The binder covered a patch of helices and loops on a bacterial phycobilisome protein, where arginine, lysine, histidine and asparagine side chains lay alongside a loop phenylalanine.

Target sequence: MLQSSQLQTLRSRYLQLTNQTLPDLAKTRAFSVRFNHCFQRIILDNLFQTCWYEALESKTPAYQQLSTSQLEAAIDLAEAIIEQPDEYLNQLNDNSLRWRGHKN

The starting binder was a 118-residue nanobody: QVQLVESGGGLVQAGGSLRLSCAASGSTSIIYSMGWYRQAPGKERELVAAINLDDGDTYYADSVKGRFTISRDNAKNTVYLQMNSLKPEDTAVYYCAADTGDFEYDYWGQGTQVTVSS

Co-folded model of the target and the binder:
């Protein structure tokens, strides 16, 4: 019961950050990406240090597959993107694209 | 696979308007967002406008805010860029791009020339 409630709270925070907070911030910051699915890709890839489809089932929403500690780490990444210079997000995006074979 | 075809470019006098179209075909259900980039001779390609096909959220570069409007026709998988109050600085080849979530902007059109004369 308490673990389920904590998990739901962390999932809601992660989704708020990636679906609302970060896309809104991208309207005024010099981020290399703009939309929710891009932020989710960047955060998840950097969490797993690879294309996240390698670490999770691709048919199930990623946020439903994360442990409490993984959600906390994903939230920490999202908050760091908010607090750090724009170059921090752009580096995380470069990492993601490199792991996916798009960028060296 | 996704194919993108741009149309609507041309020559127009400063202050005029053009409407660009980008028709997506193929596996279009995998497209999460679409956008317009432009590239002037000797310049780097820059993002002009983009639209999130899931929730309709939009982005505009500062240089085009208030003059350009991106929109979508869901029935035809077509994205439009309405370009008003055109300036000579807007002269460029305009490219449509699509983002499928695995790679940002995986698919690109061939480009359409927009020329704004003073």
């Amino acid at each position: 019961m308490l673990q389920s409630s904590q998990l739901q709270t962390l999932r809601s925070r992660y989704l708020q950050l990636t679906n609302q907070t970060l896309p809104d911030l991208a309207k005024t910051r010099a981020f290399s990406v703009r939309f929710n699915h891009c932020f989710q890709r960047i955060i998840l890839d950097n969490l797993f240090q690879t294309c996240w489809y390698e670490a999770l089932e691709s048919k199930t929403p990623a946020y439903q597959q994360l442990s409490t500690s993984q959600l906390e780490a994903a939230i920490d990444l999202a908050e760091a993107i908010i607090e750090q210079p724009d170059e921090y997000l752009n580096q995380l995006n470069d990492n993601s694209l490199r792991w996916r074979g798009h960028k060296n | 696979q996704v194919q993108l075809v741009e149309s609507g470019g041309g020559l127009v006098q400063a202050g005029g308007s053009l409407r660009l179209s980008c028709a997506a075909s193929g596996s279009t259900s995998i497209i999460y967002s679409m956008g317009w980039y432009r590239q002037a001779p000797g310049k780097e390609r820059e993002l002009v406008a983009a639209i999130n096909l899931d929730d309709g959220d939009t982005y505009y570069a500062d240089s085009v805010k208030g003059r350009f409007t991106i929109s979508r026709d869901n029935a035809k998988n077509t994205v439009y860029l309405q370009m008003n109050s055109l300036k000579p600085e807007d002269t460029a080849v305009y490219y449509c791009a699509a983002d499928t979530g695995d790679f940002e902007y995986d698919y690109w059109g061939q480009g359409t020339q927009v020329t704004v004369s003073s």

No experiments were involved, so all structures and binding effects were computed predictions. Residues were numbered sequentially along each chain, without an antibody numbering scheme. Each design was compared with the reference, meaning the best design up to that point, initially the starting nanobody.

## Design 1

Substituting A to N at position 50, in CDR2, was predicted to destabilize the complex. The binder's A50 had rested against target F35, and the variant had no reliable binding pose. A larger, polar amide probably suited the aromatic ring less well than a methyl group did.

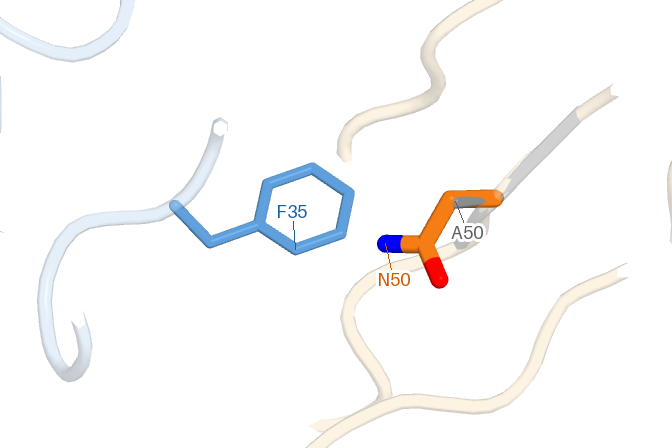
A to N at position 50 near target F35, overlaid on the reference pose, with the old side chain gray, the new one orange and target residues blue. These views use one predicted model apiece and draw its polar contacts as dashes; a bond that most other predictions lack is treated as absent in the text.

## Design 2

Four substitutions, S to P at position 33, I to V at 51, D to E at 54 and D to G at 99, were together expected to hurt binding. In the reference, S33 lay against target F35, I51 grazed it, D54 had no lasting contact and D99 hydrogen-bonded to target H37. The variant could not be placed with confidence. Glycine cannot make a side-chain hydrogen bond and proline may have distorted CDR1, but neither effect was isolated.

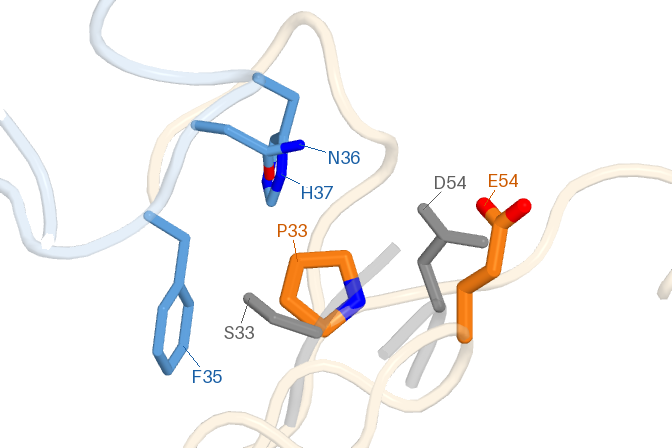
S to P at position 33 and D to E at 54, overlaid on the reference pose, with target F35, N36 and H37.

## Design 3

D to E at position 99, in CDR3, was predicted to destabilize the complex. The aspartate had hydrogen-bonded to target H37, whereas the glutamate variant's pose was uncertain. Since the charge was retained, side-chain length probably mattered here.

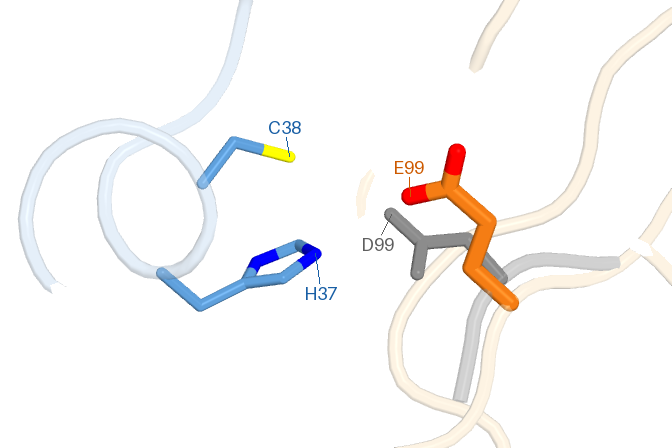
D to E at position 99, overlaid on the reference pose, with target H37 and C38.

## Design 4

E to W at position 104 was expected to hurt binding. Binder E104 had formed a salt bridge with target R41 and a hydrogen bond with target N93. No dependable pose emerged with tryptophan, whose bulky, neutral ring was likely a poor replacement for a carboxylate serving two polar partners.

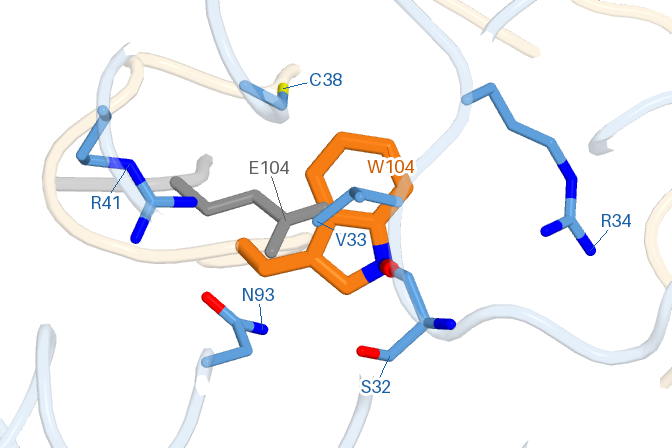
E to W at position 104, with target residues including V33, R41 and N93.

## Design 5

I to S at position 30, in CDR1, was predicted to stabilize the complex greatly, and this design became the reference. Neither residue touched the target consistently, so direct contacts did not explain the gain. Elsewhere, binder D99 gained packing against target H37, while binder D102 lost a backbone hydrogen bond to target R100 and gained a hydrogen bond and packing with target H102. An indirect adjustment of the loops was one possible cause.

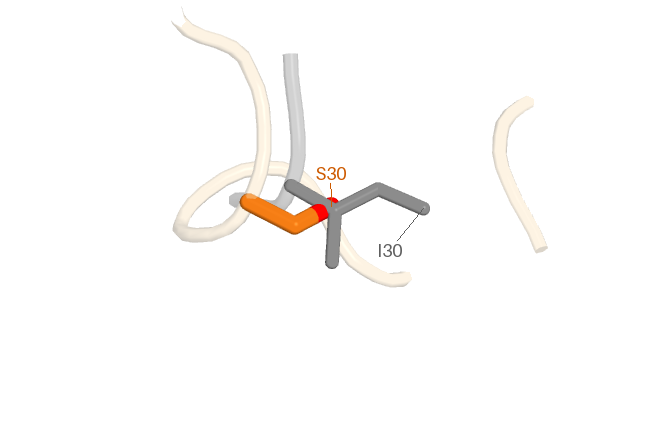
I to S at position 30, with no target residue near enough to draw.

## Design 6

S to A at position 33 was expected to hurt binding severely. Serine had sat against target F35, and the alanine variant lacked a trustworthy pose. Only a hydroxyl group was removed, and the contacts did not account for so large an effect.

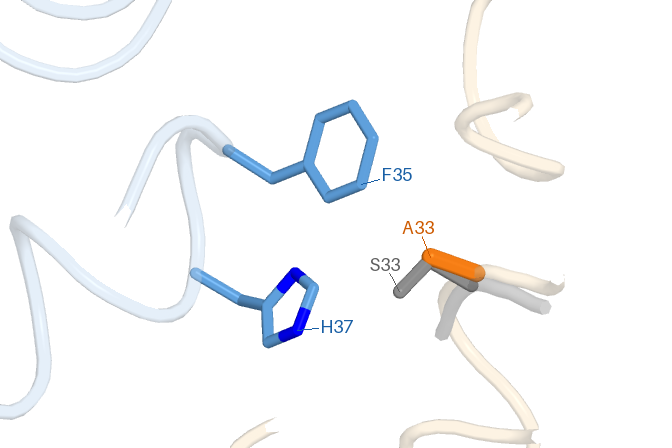
S to A at position 33, with target F35 and H37.

## Design 7

With Y to R at position 32, predicted stability was essentially unchanged, and the reference was kept. Arginine lay against target H37 as tyrosine had, suggesting that this contact did not require an aromatic ring. However, binder D99 lost its packing against target H37, and binder D102 lost its contacts with target H102.

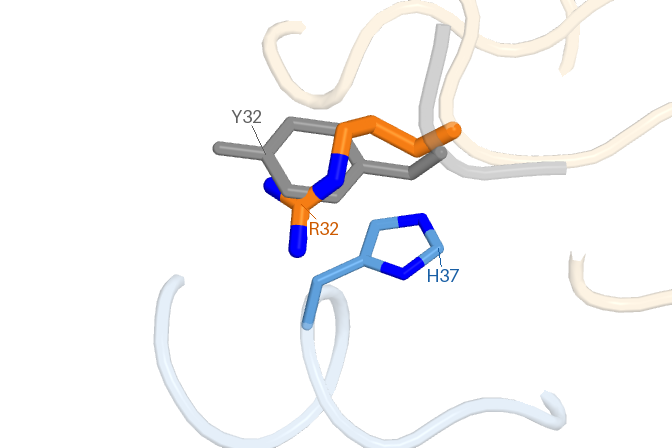
Y to R at position 32, beside target H37.

## Design 8

A to H at position 50 was predicted to destabilize the complex strongly. Alanine had contacted target F35, but with histidine the binding arrangement was unresolved. As with asparagine, the likely explanation was too little room beside the target's ring.

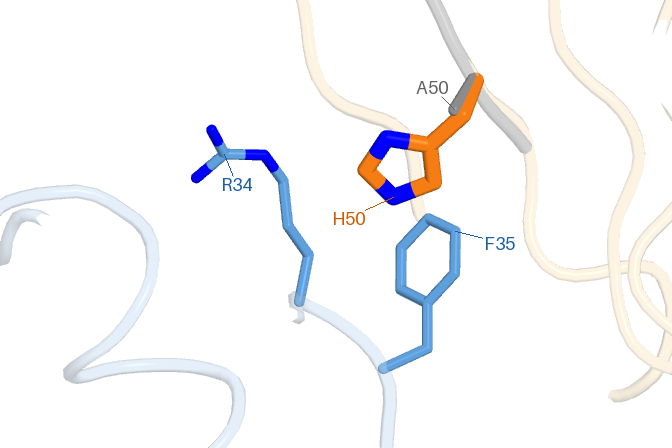
A to H at position 50, overlaid on the reference pose, with target R34 and F35.

## Design 9

This design combined Y to L at position 32, A to Y at 50, D to Q at 57 and E to Q at 104, and was expected to hurt binding greatly. The original residues had contacted target H37, F35, V33 and N93, and the two acids had formed salt bridges with target K27 and R41, respectively. No reliable pose was obtained. Crowding at position 50 and the loss of two charges were plausible causes that could not be separated.

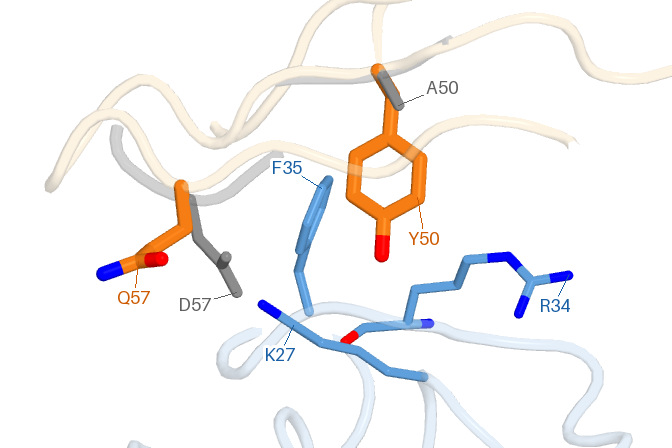
D to Q at position 57 and A to Y at 50, overlaid on the reference pose, with target K27, R34 and F35.

## Design 10

Y to L at position 105 was predicted to destabilize the complex sharply. The tyrosine had only brushed target F35, yet the variant could not be positioned confidently. That slight contact did not explain the result, although the ring may have supported the shape of CDR3.

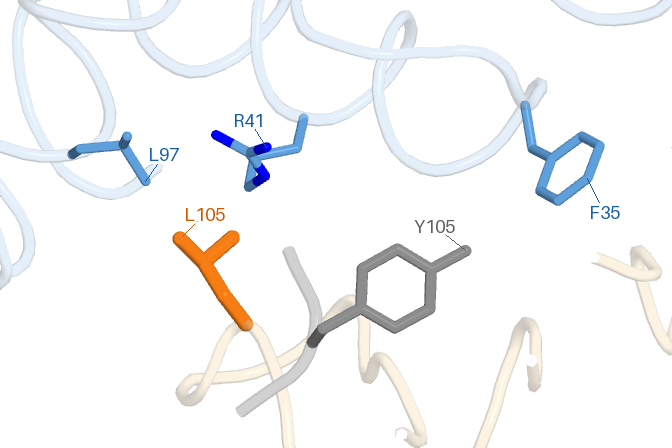
Y to L at position 105, overlaid on the reference pose, with target F35, R41 and L97.

## Design 11

Substituting G to E at position 101 was expected to hurt binding. Glycine had lightly touched target R41 and R100, but glutamate made no lasting contact despite its complementary charge. Binder D99 and E104 lost their packing against target H37 and V33, respectively, and binder D102 lost its hydrogen bond to target H102. Glycine may have allowed a loop conformation that positioned these neighbors.

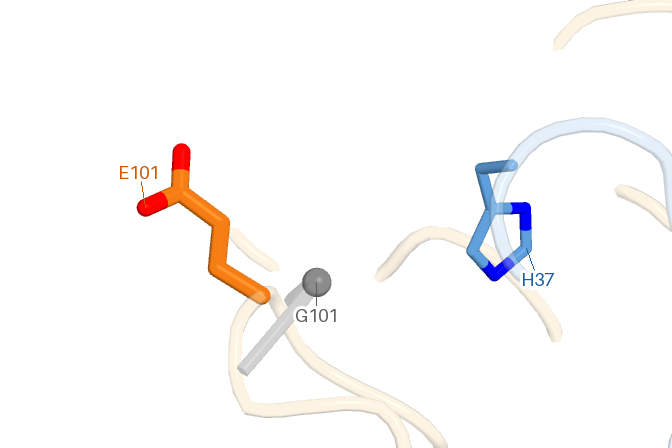
G to E at position 101, with target H37.

## Design 12

Together, Y to R at position 32, S to A at 33, D to N at 55 and F to E at 103 were predicted to stabilize the complex greatly, and all four entered the reference. Binder R32 and A33 kept the contacts with target H37 and F35, respectively, while N55 grazed target N36 where aspartate had lacked a steady partner. Binder F103 had lain against target L97 and H102, and E103 retained only the latter. The salt bridge between binder D57 and target K27 disappeared.

These contacts did not explain the gain. Glutamate may have suited the generally basic surface, although it formed no new salt bridge. Individually, R32 had been neutral and A33 strongly unfavorable, which suggested that context mattered, and no single substitution could be credited.

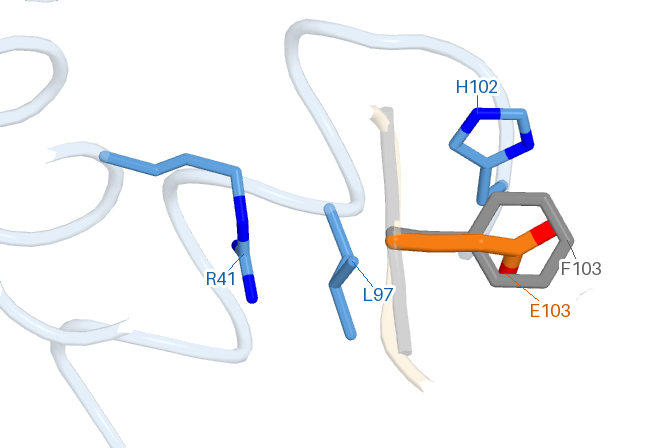
F to E at position 103, with target R41, L97 and H102.

## Design 13

R to N at position 32, N to S at 52, N to D at 55 and E to Y at 104 were jointly expected to hurt binding severely. Binder R32 had contacted target H37, N55 had brushed target N36, and N52 had both hydrogen-bonded to N36 and rested against target F35. The variant's pose was uncertain. Shortening residue 52 and removing the acid paired with target R41 were both plausible contributors.

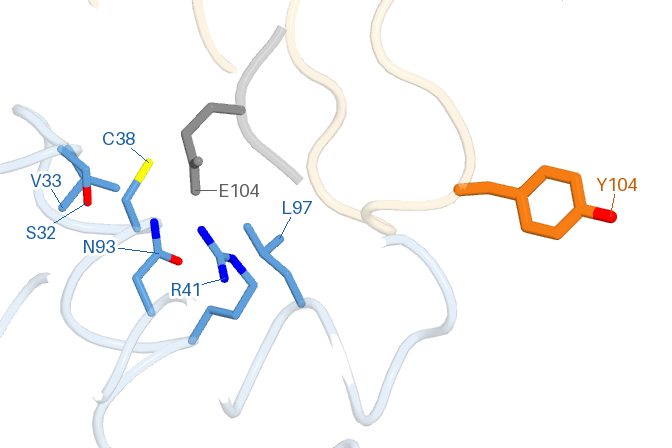
E to Y at position 104, overlaid on the reference pose, with target residues including V33, R41 and N93.

## Design 14

The combination of Y to Q at position 59, D to T at 99, D to N at 102 and E to Y at 104 was predicted to destabilize the complex strongly. Binder Y59 had lain against target R34, while the three acids had engaged target H37, R100 and R41, respectively. No convincing pose remained. Removing three negative charges from CDR3 probably spoiled its match to the basic surface.

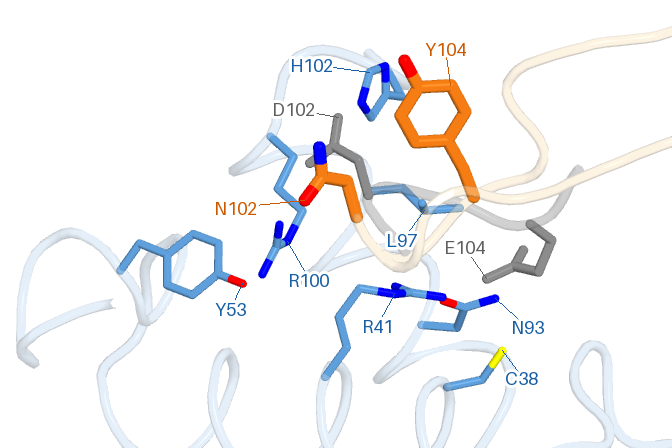
E to Y at position 104 and D to N at 102, overlaid on the reference pose, with target residues including R41, N93, R100 and H102.

## Design 15

R to L at position 32, N to S at 52, N to D at 55 and Y to F at 105 were expected to hurt binding greatly. The replaced residues had all touched the target stretch from F35 to H37, and the variant could not be placed reliably. It shared S52 and D55 with design 13. Because earlier references had tolerated D55, the loss of N52 was a reasonable but unproven suspect.

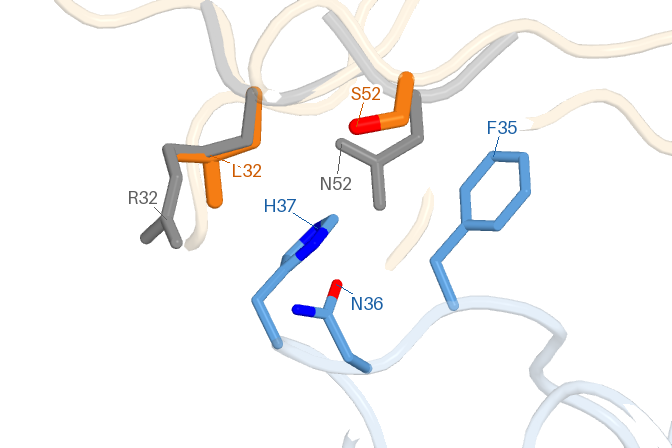
R to L at position 32 and N to S at 52, overlaid on the reference pose, with target F35, N36 and H37.

## Design 16

N to Q at position 52 was predicted to destabilize the complex sharply. Asparagine had combined packing against target F35 with a hydrogen bond to target N36, and glutamine gave no dependable pose. The amide was preserved, so the extra methylene probably upset a close geometric fit.

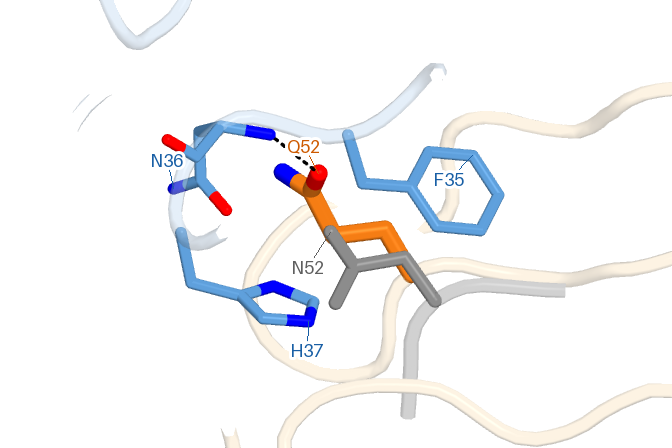
N to Q at position 52, with target F35, N36 and H37.

## Design 17

Y to N at position 59 was expected neither to help nor to hurt appreciably, and was not carried forward. Asparagine maintained tyrosine's contact with target R34 and added one with target F35, suggesting that the aromatic ring was dispensable here.

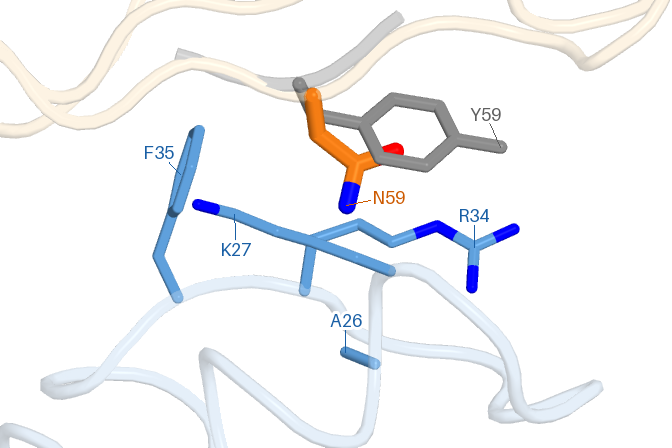
Y to N at position 59, with target A26, K27, R34 and F35.

## Final design and target preferences

Design 12 was the best overall: QVQLVESGGGLVQAGGSLRLSCAASGSTSSIRAMGWYRQAPGKERELVAAINLDNGDTYYADSVKGRFTISRDNAKNTVYLQMNSLKPEDTAVYYCAADTGDEEYDYWGQGTQVTVSS

It carried I to S at position 30, Y to R at 32, S to A at 33, D to N at 55 and F to E at 103. Its interface was modelled with confidence, and its complex was predicted to be far more stable than the starting one.

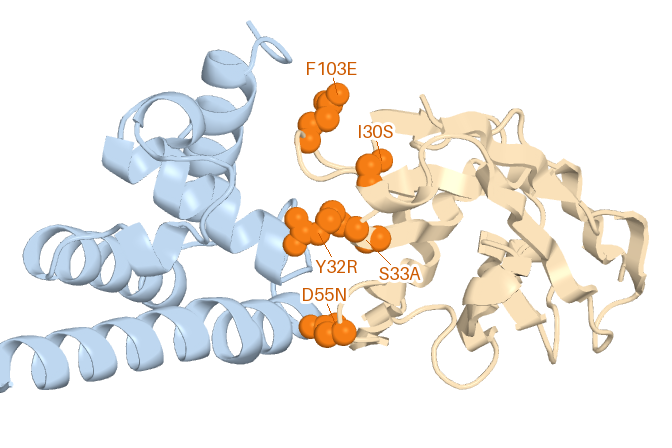
The final complex, with the target pale blue, the binder pale orange and side chains that differ from the start as orange spheres.

The predictions favored a close fit around target F35, provided by small binder residues at positions 33 and 50 and by N52, which also hydrogen-bonded to target N36. They also favored an acidic CDR3, with D99 meeting target H37, D102 meeting target R100 and H102, and E104 meeting target R41 and N93. Binder positions 32 and 59 were more permissive, accepting tyrosine or arginine and tyrosine or asparagine, respectively. Serine was preferred to isoleucine at position 30 despite making no steady contact, while A33 was favored only alongside R32, N55 and E103.

The predictions argued against enlarging binder A50, lengthening N52 or D99 by even one carbon, or trading E104 for a bulky neutral residue. They also favored keeping binder G101 and Y105, which hardly touched the target but may have shaped the loop that presented the acids.